# A nanobody against a Bacteroidota DUF4178 protein

The target was a DUF4178 domain-containing protein from Bacteroidota. Its site spanned several strands and their adjoining loops, mixing aromatic, acidic and neutral polar side chains.

Target: MKGEEIIGSCIGKPLYGGKIQSFVLNGELIDKINVTFLKFDKWIRIVSTDEITTVEHEDNSFDKINSYGDDEFFYPIEKIEIDFSDFKKYKGKELLKWKELVWKNDNKMSFGINLYFENDLNLIIHNETIPDNNNKYIFENNLPKDLIEK

Starting nanobody: QVQLQESGGGLVAAGGSLRLSCAASGNTSSIRITGWYRQAPGKERELVASISSRGLIYYADSVKGRFTISRDNAKNTVYLAMASLKPEDTAVYYCAARVRLDIPGFNNGNPRKDYWGQGTQVTVSS

The two are predicted to dock like this:
Amino acid sequence: MKGEEIIGSCIGKPLYGGKIQSFVLNGELIDKINVTFLKFDKWIRIVSTDEITTVEHEDNSFDKINSYGDDEFFYPIEKIEIDFSDFKKYKGKELLKWKELVWKNDNKMSFGINLYFENDLNLIIHNETIPDNNNKYIFENNLPKDLIEK
Amino acid sequence: QVQLQESGGGLVAAGGSLRLSCAASGNTSSIRITGWYRQAPGKERELVASISSRGLIYYADSVKGRFTISRDNAKNTVYLAMASLKPEDTAVYYCAARVRLDIPGFNNGNPRKDYWGQGTQVTVSS
């Protein structure tokens, strides 16, 4: 997994909020959860694609993001809880640990991350299927089919 | 803009072998994953095997040990070698390529588009 140091630096810190970036191509919604942004002391971004799960620092202003290039590409950004109200229960909870989600038959194929918070709360961010498709959330410690923790 | 053309399908007796080919043209350097899918009558399309640009390979449990996916980068062609074929392998086989969209000056997530071939029929007689 890329960014182990970044997510590791969030251990012991409360989650203050989160945002999703969607991807729209020529007016058609292609991916509802293209990028997940989580705010601990700083913003991070999490993406599962191309059999890789990546965590990076995010230091761009979200309020300035509109379309890129012509009208072909549009990246709307919203608070996670607008469409995923279960996210509210994680606000103010400390991150305790994390586990990468990998394919049961090849641990080099990464399809997400399981975030463990206080009060037995889990937030799973995972790629929907193989081959790579949309990212999805699971708001409990219930692994997607055919994925295991590494 | 990627175009995919499948070939190599046909009728084969149970226990036999076939090799499917998926030739890609157009912007092939942007392909991140090539996969073989199949759809039998009255069933949903299912992923059979895939190979990523990193060389990572997936097989569905139903074909593991019998099918082999490979890639020839010089020919922009992905192959599915099918051995020990069973009547339940009968389906239309589709090649699909997942192409990453490169957006100048910005790369924030998983912008992608999928391209599909027209399909090739594989029929395994009992």
């Amino acid at each position: 997994m890329k960014g182990e140091e970044i997510i590791g630096s969030c251990i012991g810190k409360p989650l203050y909020g989160g945002k999703i970036q969607s991807f729209v191509l020529n007016g058609e919604l292609i991916d509802k959860i293209n990028v997940t942004f989580l705010k601990f002391d700083k913003w991070i971004r999490i993406v599962s694609t191309d059999e890789i799960t990546t965590v990076e620092h995010e230091d761009n202003s979200f309020d300035k993001i509109n379309s890129y290039g012509d009208d072909e590409f549009f990246y709307p950004i919203e608070k996670i809880e607008i469409d995923f109200s279960d996210f509210k229960k994680y606000k103010g909870k400390e991150l305790l640990k994390w586990k990468e989600l990998v394919w049961k038959n090849d641990n080099k194929m990464s399809f997400g991350i399981n975030l463990y918070f206080e009060n037995d709360l889990n937030l799973i961010i995972h790629n929907e299927t193989i081959p790579d498709n949309n990212n999805k959330y699971i708001f409990e410690n219930n692994l997607p089919k055919d994925l295991i923790e590494k | 803009q990627v175009q995919l053309q499948e070939s190599g399908g046909g009728l084969v007796a149970a226990g036999g072998s076939l090799r499917l080919s998926c030739a890609a043209s157009g912007n092939t350097s942007s392909i991140r994953i090539t996969g073989w899918y199949r759809q039998a009558p009255g069933k949903e399309r299912e992923l059979v095997a895939s190979i990523s640009s990193r060389g990572l390979i997936y097989y569905a449990d139903s074909v593991k040990g019998r099918f082999t996916i490979s890639r020839d980068n010089a020919k922009n062609t992905v192959y599915l070698a099918m051995a020990s074929l069973k009547p339940e392998d009968t389906a239309v086989y589709y090649c699909a390529a997942r192409v990453r969209l490169d957006i100048p000056g910005f790369n924030n997530g998983n912008p992608r588009k999928d391209y599909w071939g027209q399909g090739t029929q594989v029929t395994v007689s009992s």

All structures and changes in binding described here were calculated, and none was measured. Residues are numbered sequentially along each chain, without an antibody numbering scheme, and every swap is in the binder.

## CDR3 and CDR1 at the polar patch

The first variant was R112Y. In CDR3, R112 made a salt bridge to target D31, lay against N133 and hydrogen-bonded to N134 and the N133 backbone. Predicted affinity fell sharply from that of the starting design, and no reliable pose emerged. A rigid, neutral ring was probably a poor substitute for a flexible chain with those polar contacts.

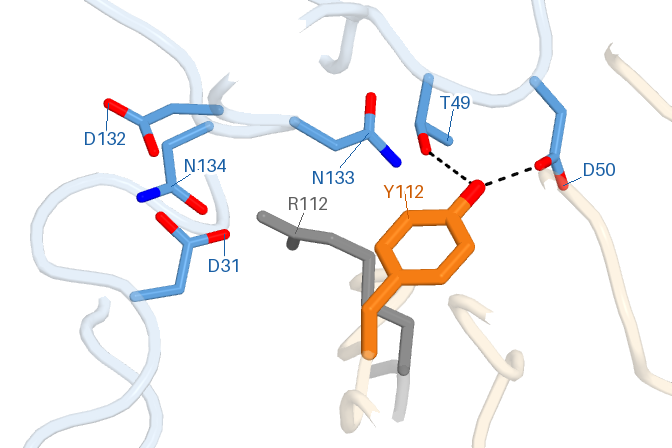
R112Y near target D31, N133 and N134, with the old side chain in gray, the new one in orange and target residues in blue. Each close-up shows one of several predicted models, with close polar atoms joined by dashes; the description keeps to bonds found in a majority of the models.

R32D+N110T changed a CDR1 arginine resting on target D50 and a CDR3 asparagine hydrogen-bonded to target T49 and, through its backbone, N34. Again predicted affinity fell steeply. The binder could not be placed with confidence. Aspartate may have been repelled by target D50, though the threonine could also have been responsible.

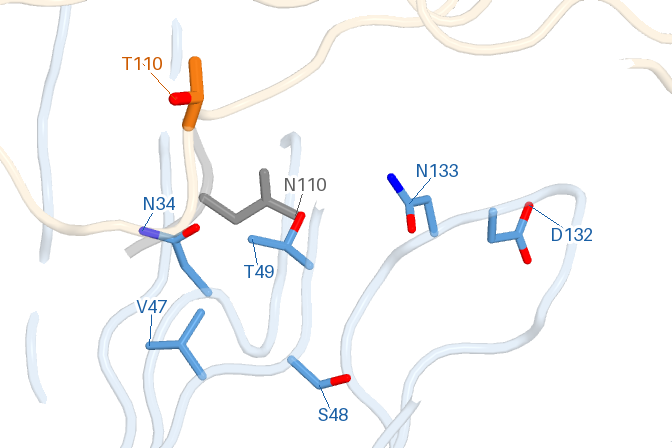
N110T beside target N34, V47 and T49.

R32H+I33Q+N110G revisited both positions and added I33, which had no steady target contact. The result was another large fall in predicted affinity, without a dependable pose. Glycine cannot offer target T49 a side-chain hydrogen bond, but its effect was inseparable from the CDR1 swaps.

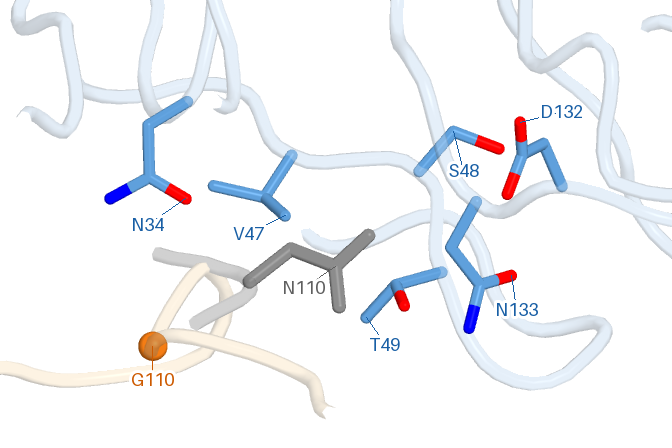
N110G with target N34, T49 and N133.

## CDR3 across the aromatic patch and strands

R32K+L101Y+R112I replaced the arginines facing target D50 and D31, along with a leucine lying against target F23 and F73. Predicted affinity fell. The binding mode was uncertain, so the loss of R112's polar groups was only one possible cause.

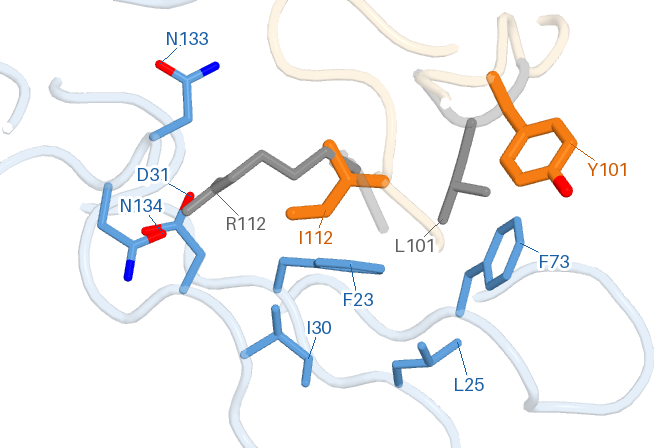
R112I and L101Y among target F23, D31, F73 and N133.

In I33G+F106I+G109A, the main contact at stake was F106 against target Y68 and Y75; G109 only grazed target N34, V35 and V47, and I33 had no regular partner. This variant also lowered predicted affinity. I106 now met target I65 and A109 met target V47, while binder N108 and N110 lost their backbone hydrogen bonds to target N34, and N110 its bond to target T49. The loop seemed to have shifted, gaining packing that did not repay those bonds.

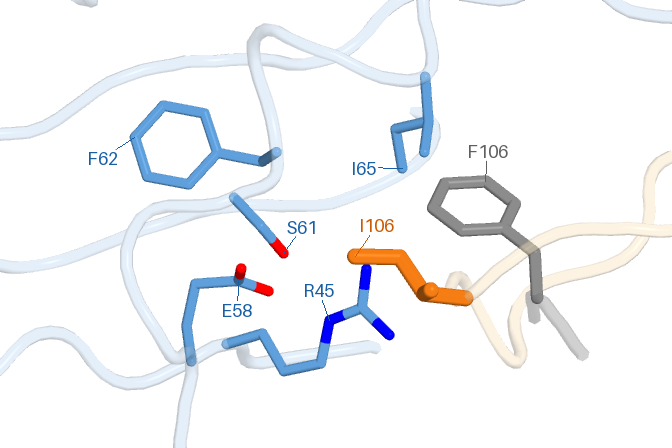
F106I near target F62 and I65, with the old binder laid onto the new pose.

F106E+N108Y+G109A altered the same stretch, including N108, whose backbone bonded to target N34. Predicted affinity dropped, and the complex was poorly defined. Putting a charge where phenylalanine had met two target tyrosines may have contributed.

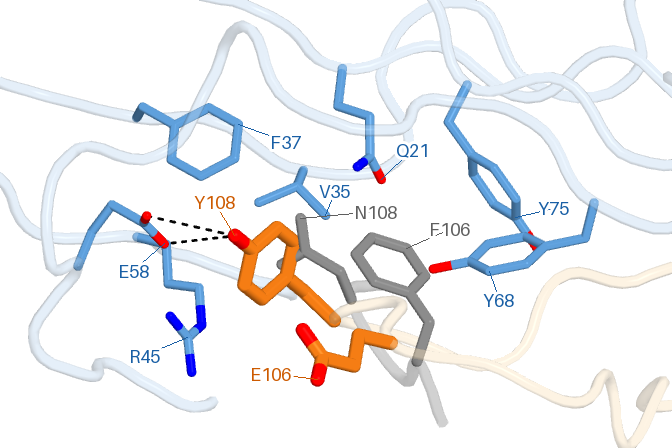
N108Y and F106E with target R45, Y68 and Y75.

G109V changed only the glycine skimming the target strands. That was enough to lower predicted affinity. There was no trustworthy pose to inspect, but the loop may need glycine's small size or backbone freedom here.

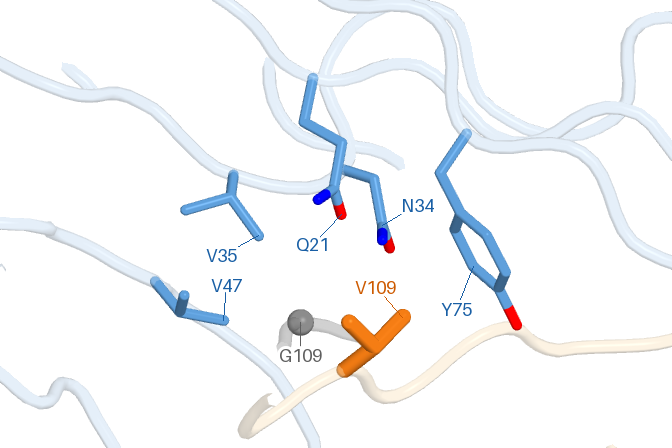
G109V beside target N34, V35 and V47.

I103P+P111D replaced an isoleucine touching target Y68, F73 and Y75 and a proline touching target F23. Predicted affinity rose, and this variant became the running best. P103 still met target Y68 and F73, while D111 lay against target F23 and Y75 and added hydrogen bonds to N34 and Y75. These plausibly outweighed the loss of binder N108's backbone bond, although neither swap was tested alone.

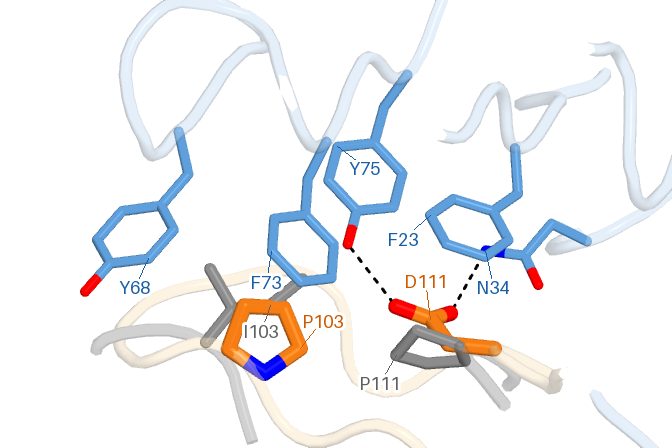
P111D and I103P among target F23, N34, Y68, F73 and Y75.

## CDR2 and CDR3 against the target loops

R54M+R98Q+R112G removed three arginines from that design. R54 contacted target E51 and M109, R98 bonded to the target's D132 backbone, and R112 now formed salt bridges with target D50 and D132. Predicted affinity fell far below the running best, with no convincing pose. Shedding so much positive charge beside an acidic surface was a likely cause.

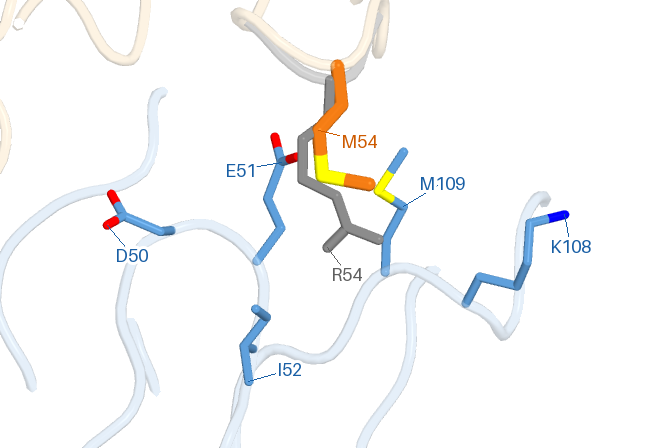
R54M near target E51 and M109, with the variant laid onto the earlier design's pose.

Next came Y58L+R98Y+N108Q. Y58 rested on target I130, R98 engaged target D132 and N133, and N108 brushed target R45 and V47. Predicted affinity rose, and all three swaps were carried forward. L58 reached target W103, Y98 covered target I130 and P131 and bonded to the P131 backbone, and Q108 stayed peripheral. Better nonpolar packing could explain the gain, but no single swap could be credited.

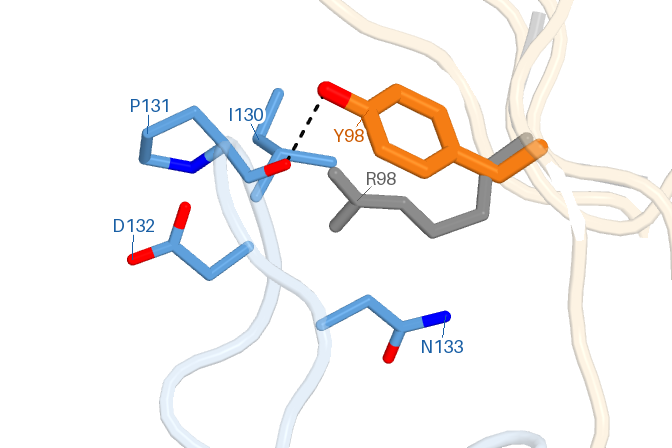
R98Y against target I130, P131, D132 and N133.

R54S+F106E+G109S replaced an arginine bonded to the backbones of target E51 and K108, a phenylalanine on target Y75 and the glycine over the strands. A large fall in predicted affinity followed, and the pose was unresolved. All three positions had been changed in earlier losing variants, which suggested that their original residues were useful.

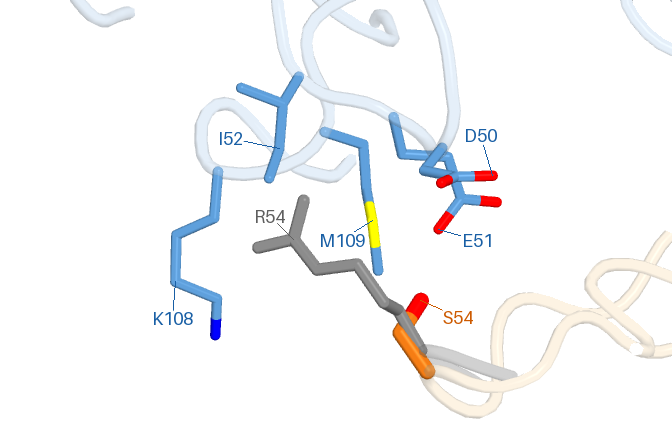
R54S near target E51, K108 and M109, with the variant superimposed on the earlier design's pose.

## The far end of CDR3

R112M acted on an arginine that by now touched target N133 and bonded to N134 and the D132 backbone, with no salt bridge. Predicted affinity rose, making this the running best. M112 only lightly touched target F23, I30, T49, D50 and N133; elsewhere, framework D61 gained a salt bridge to target K145, and Y98 met target N133. Perhaps a flexible, unbranched, neutral chain suited this space. Tyrosine, isoleucine and glycine had been tried in earlier backgrounds, so they were not direct comparisons.

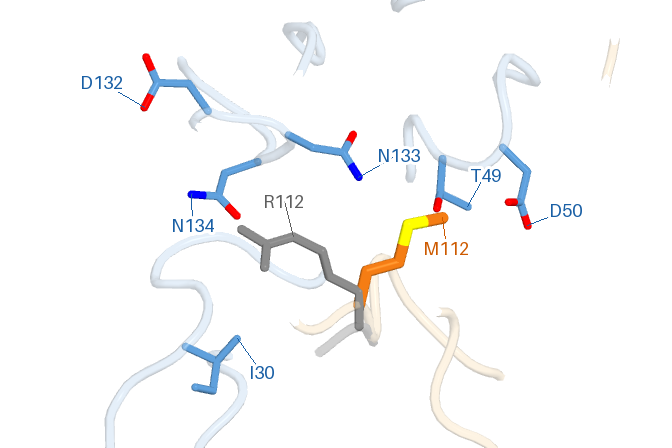
R112M among target I30, T49, D50 and N133.

Q108W+M112R changed two lightly engaged residues, the glutamine near target R45 and V47 and the new methionine. Predicted affinity fell sharply. W108 leaned on target R45 and R112 on target N133, but R100 lost its hydrogen bond to target T49, and N110 its backbone pairing with target N34. Restoring arginine presumably undid the previous gain, and tryptophan may have disturbed the loop further.

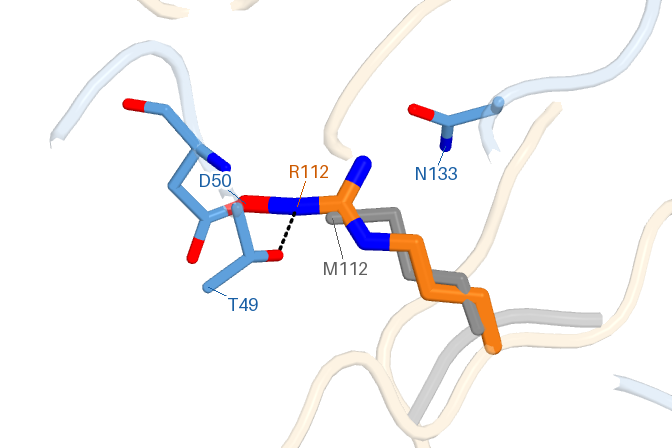
M112R beside target T49, D50 and N133.

## The flanks of the interface

G35R+L56I altered a CDR1 glycine with no steady contact and a CDR2 leucine nestled among target E51, W103, M109 and F111. The fall in predicted affinity was large. R35 bonded to target N133 and the T129 backbone, and I56 kept all its partners except target E51. However, binder Y37 lost its packing and Y98 its hydrogen bond at target P131, and the D61 salt bridge disappeared. The bulky arginine may have displaced that target loop, though isoleucine could share the blame.

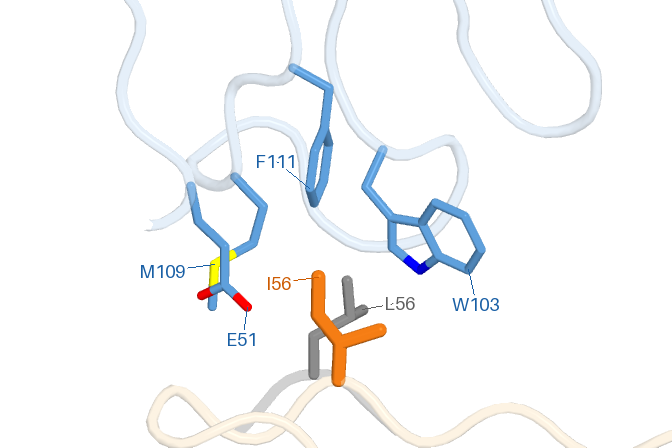
L56I with target E51, W103, M109 and F111.

Y98I+L101K+K113L replaced the tyrosine bonded to target P131, a leucine now just grazing target L25 and F73, and a lysine lying across target L25 and I30. Predicted affinity fell. I98 still touched target N133 but had no hydroxyl for the backbone bond, K101 met target F73, and L113 retained only target I30. The binder also lost the D61 salt bridge and D111's packing against target Y75, so several losses probably added up.

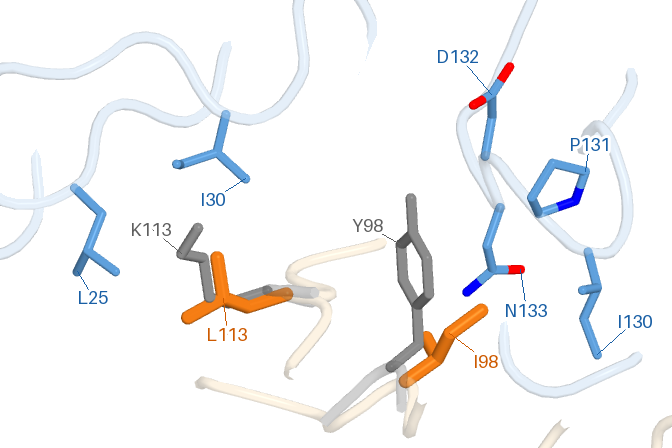
Y98I and K113L with target L25, I30, P131 and N133.

## The interface as a whole

The best design was Y58L+R98Y+I103P+N108Q+P111D+R112M. Its predicted affinity was far above that of the start, and its interface was modelled with confidence.

Final nanobody: QVQLQESGGGLVAAGGSLRLSCAASGNTSSIRITGWYRQAPGKERELVASISSRGLILYADSVKGRFTISRDNAKNTVYLAMASLKPEDTAVYYCAAYVRLDPPGFNQGNDMKDYWGQGTQVTVSS

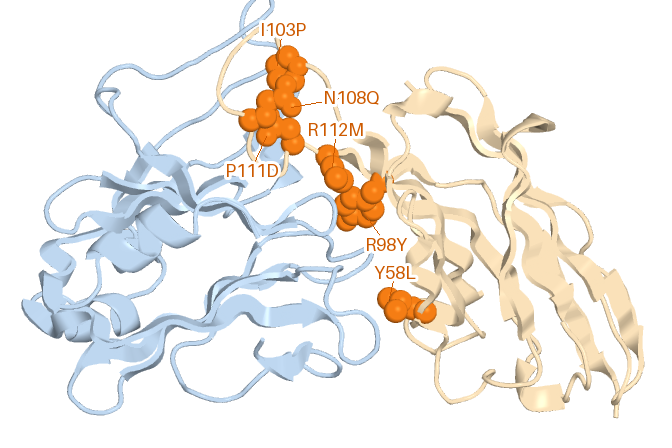
The final complex, with the target in pale blue, the binder in pale orange and side chains that differ from the start as orange spheres.

The predictions favored a CDR3 anchored by short polar side chains, with N110 and D111 hydrogen-bonding around target N34, T49 and Y75. Beside them, the rings of binder P103, P104 and F106 covered the patch formed by target Y68, F73 and Y75. Arginines at binder positions 32, 54 and 100 faced target D50 and E51, while leucines at 56 and 58 met the nonpolar surface around target W103. Binder Y37 and Y98 held target P131, and K113 lay over target L25 and I30. Methionine was preferred to arginine at 112 in the later background, the only gain traced to a single swap.

The predictions disfavored valine in place of G109 and tyrosine at 112. With less certainty, because the swaps came in groups, they also argued against acidic residues at 32 or 106, a bulky residue at 35, and replacing R54 or N110. New contacts tended not to raise predicted affinity when they came at the cost of the hydrogen bonds from binder N110 to target N34, or from Y98 to target P131.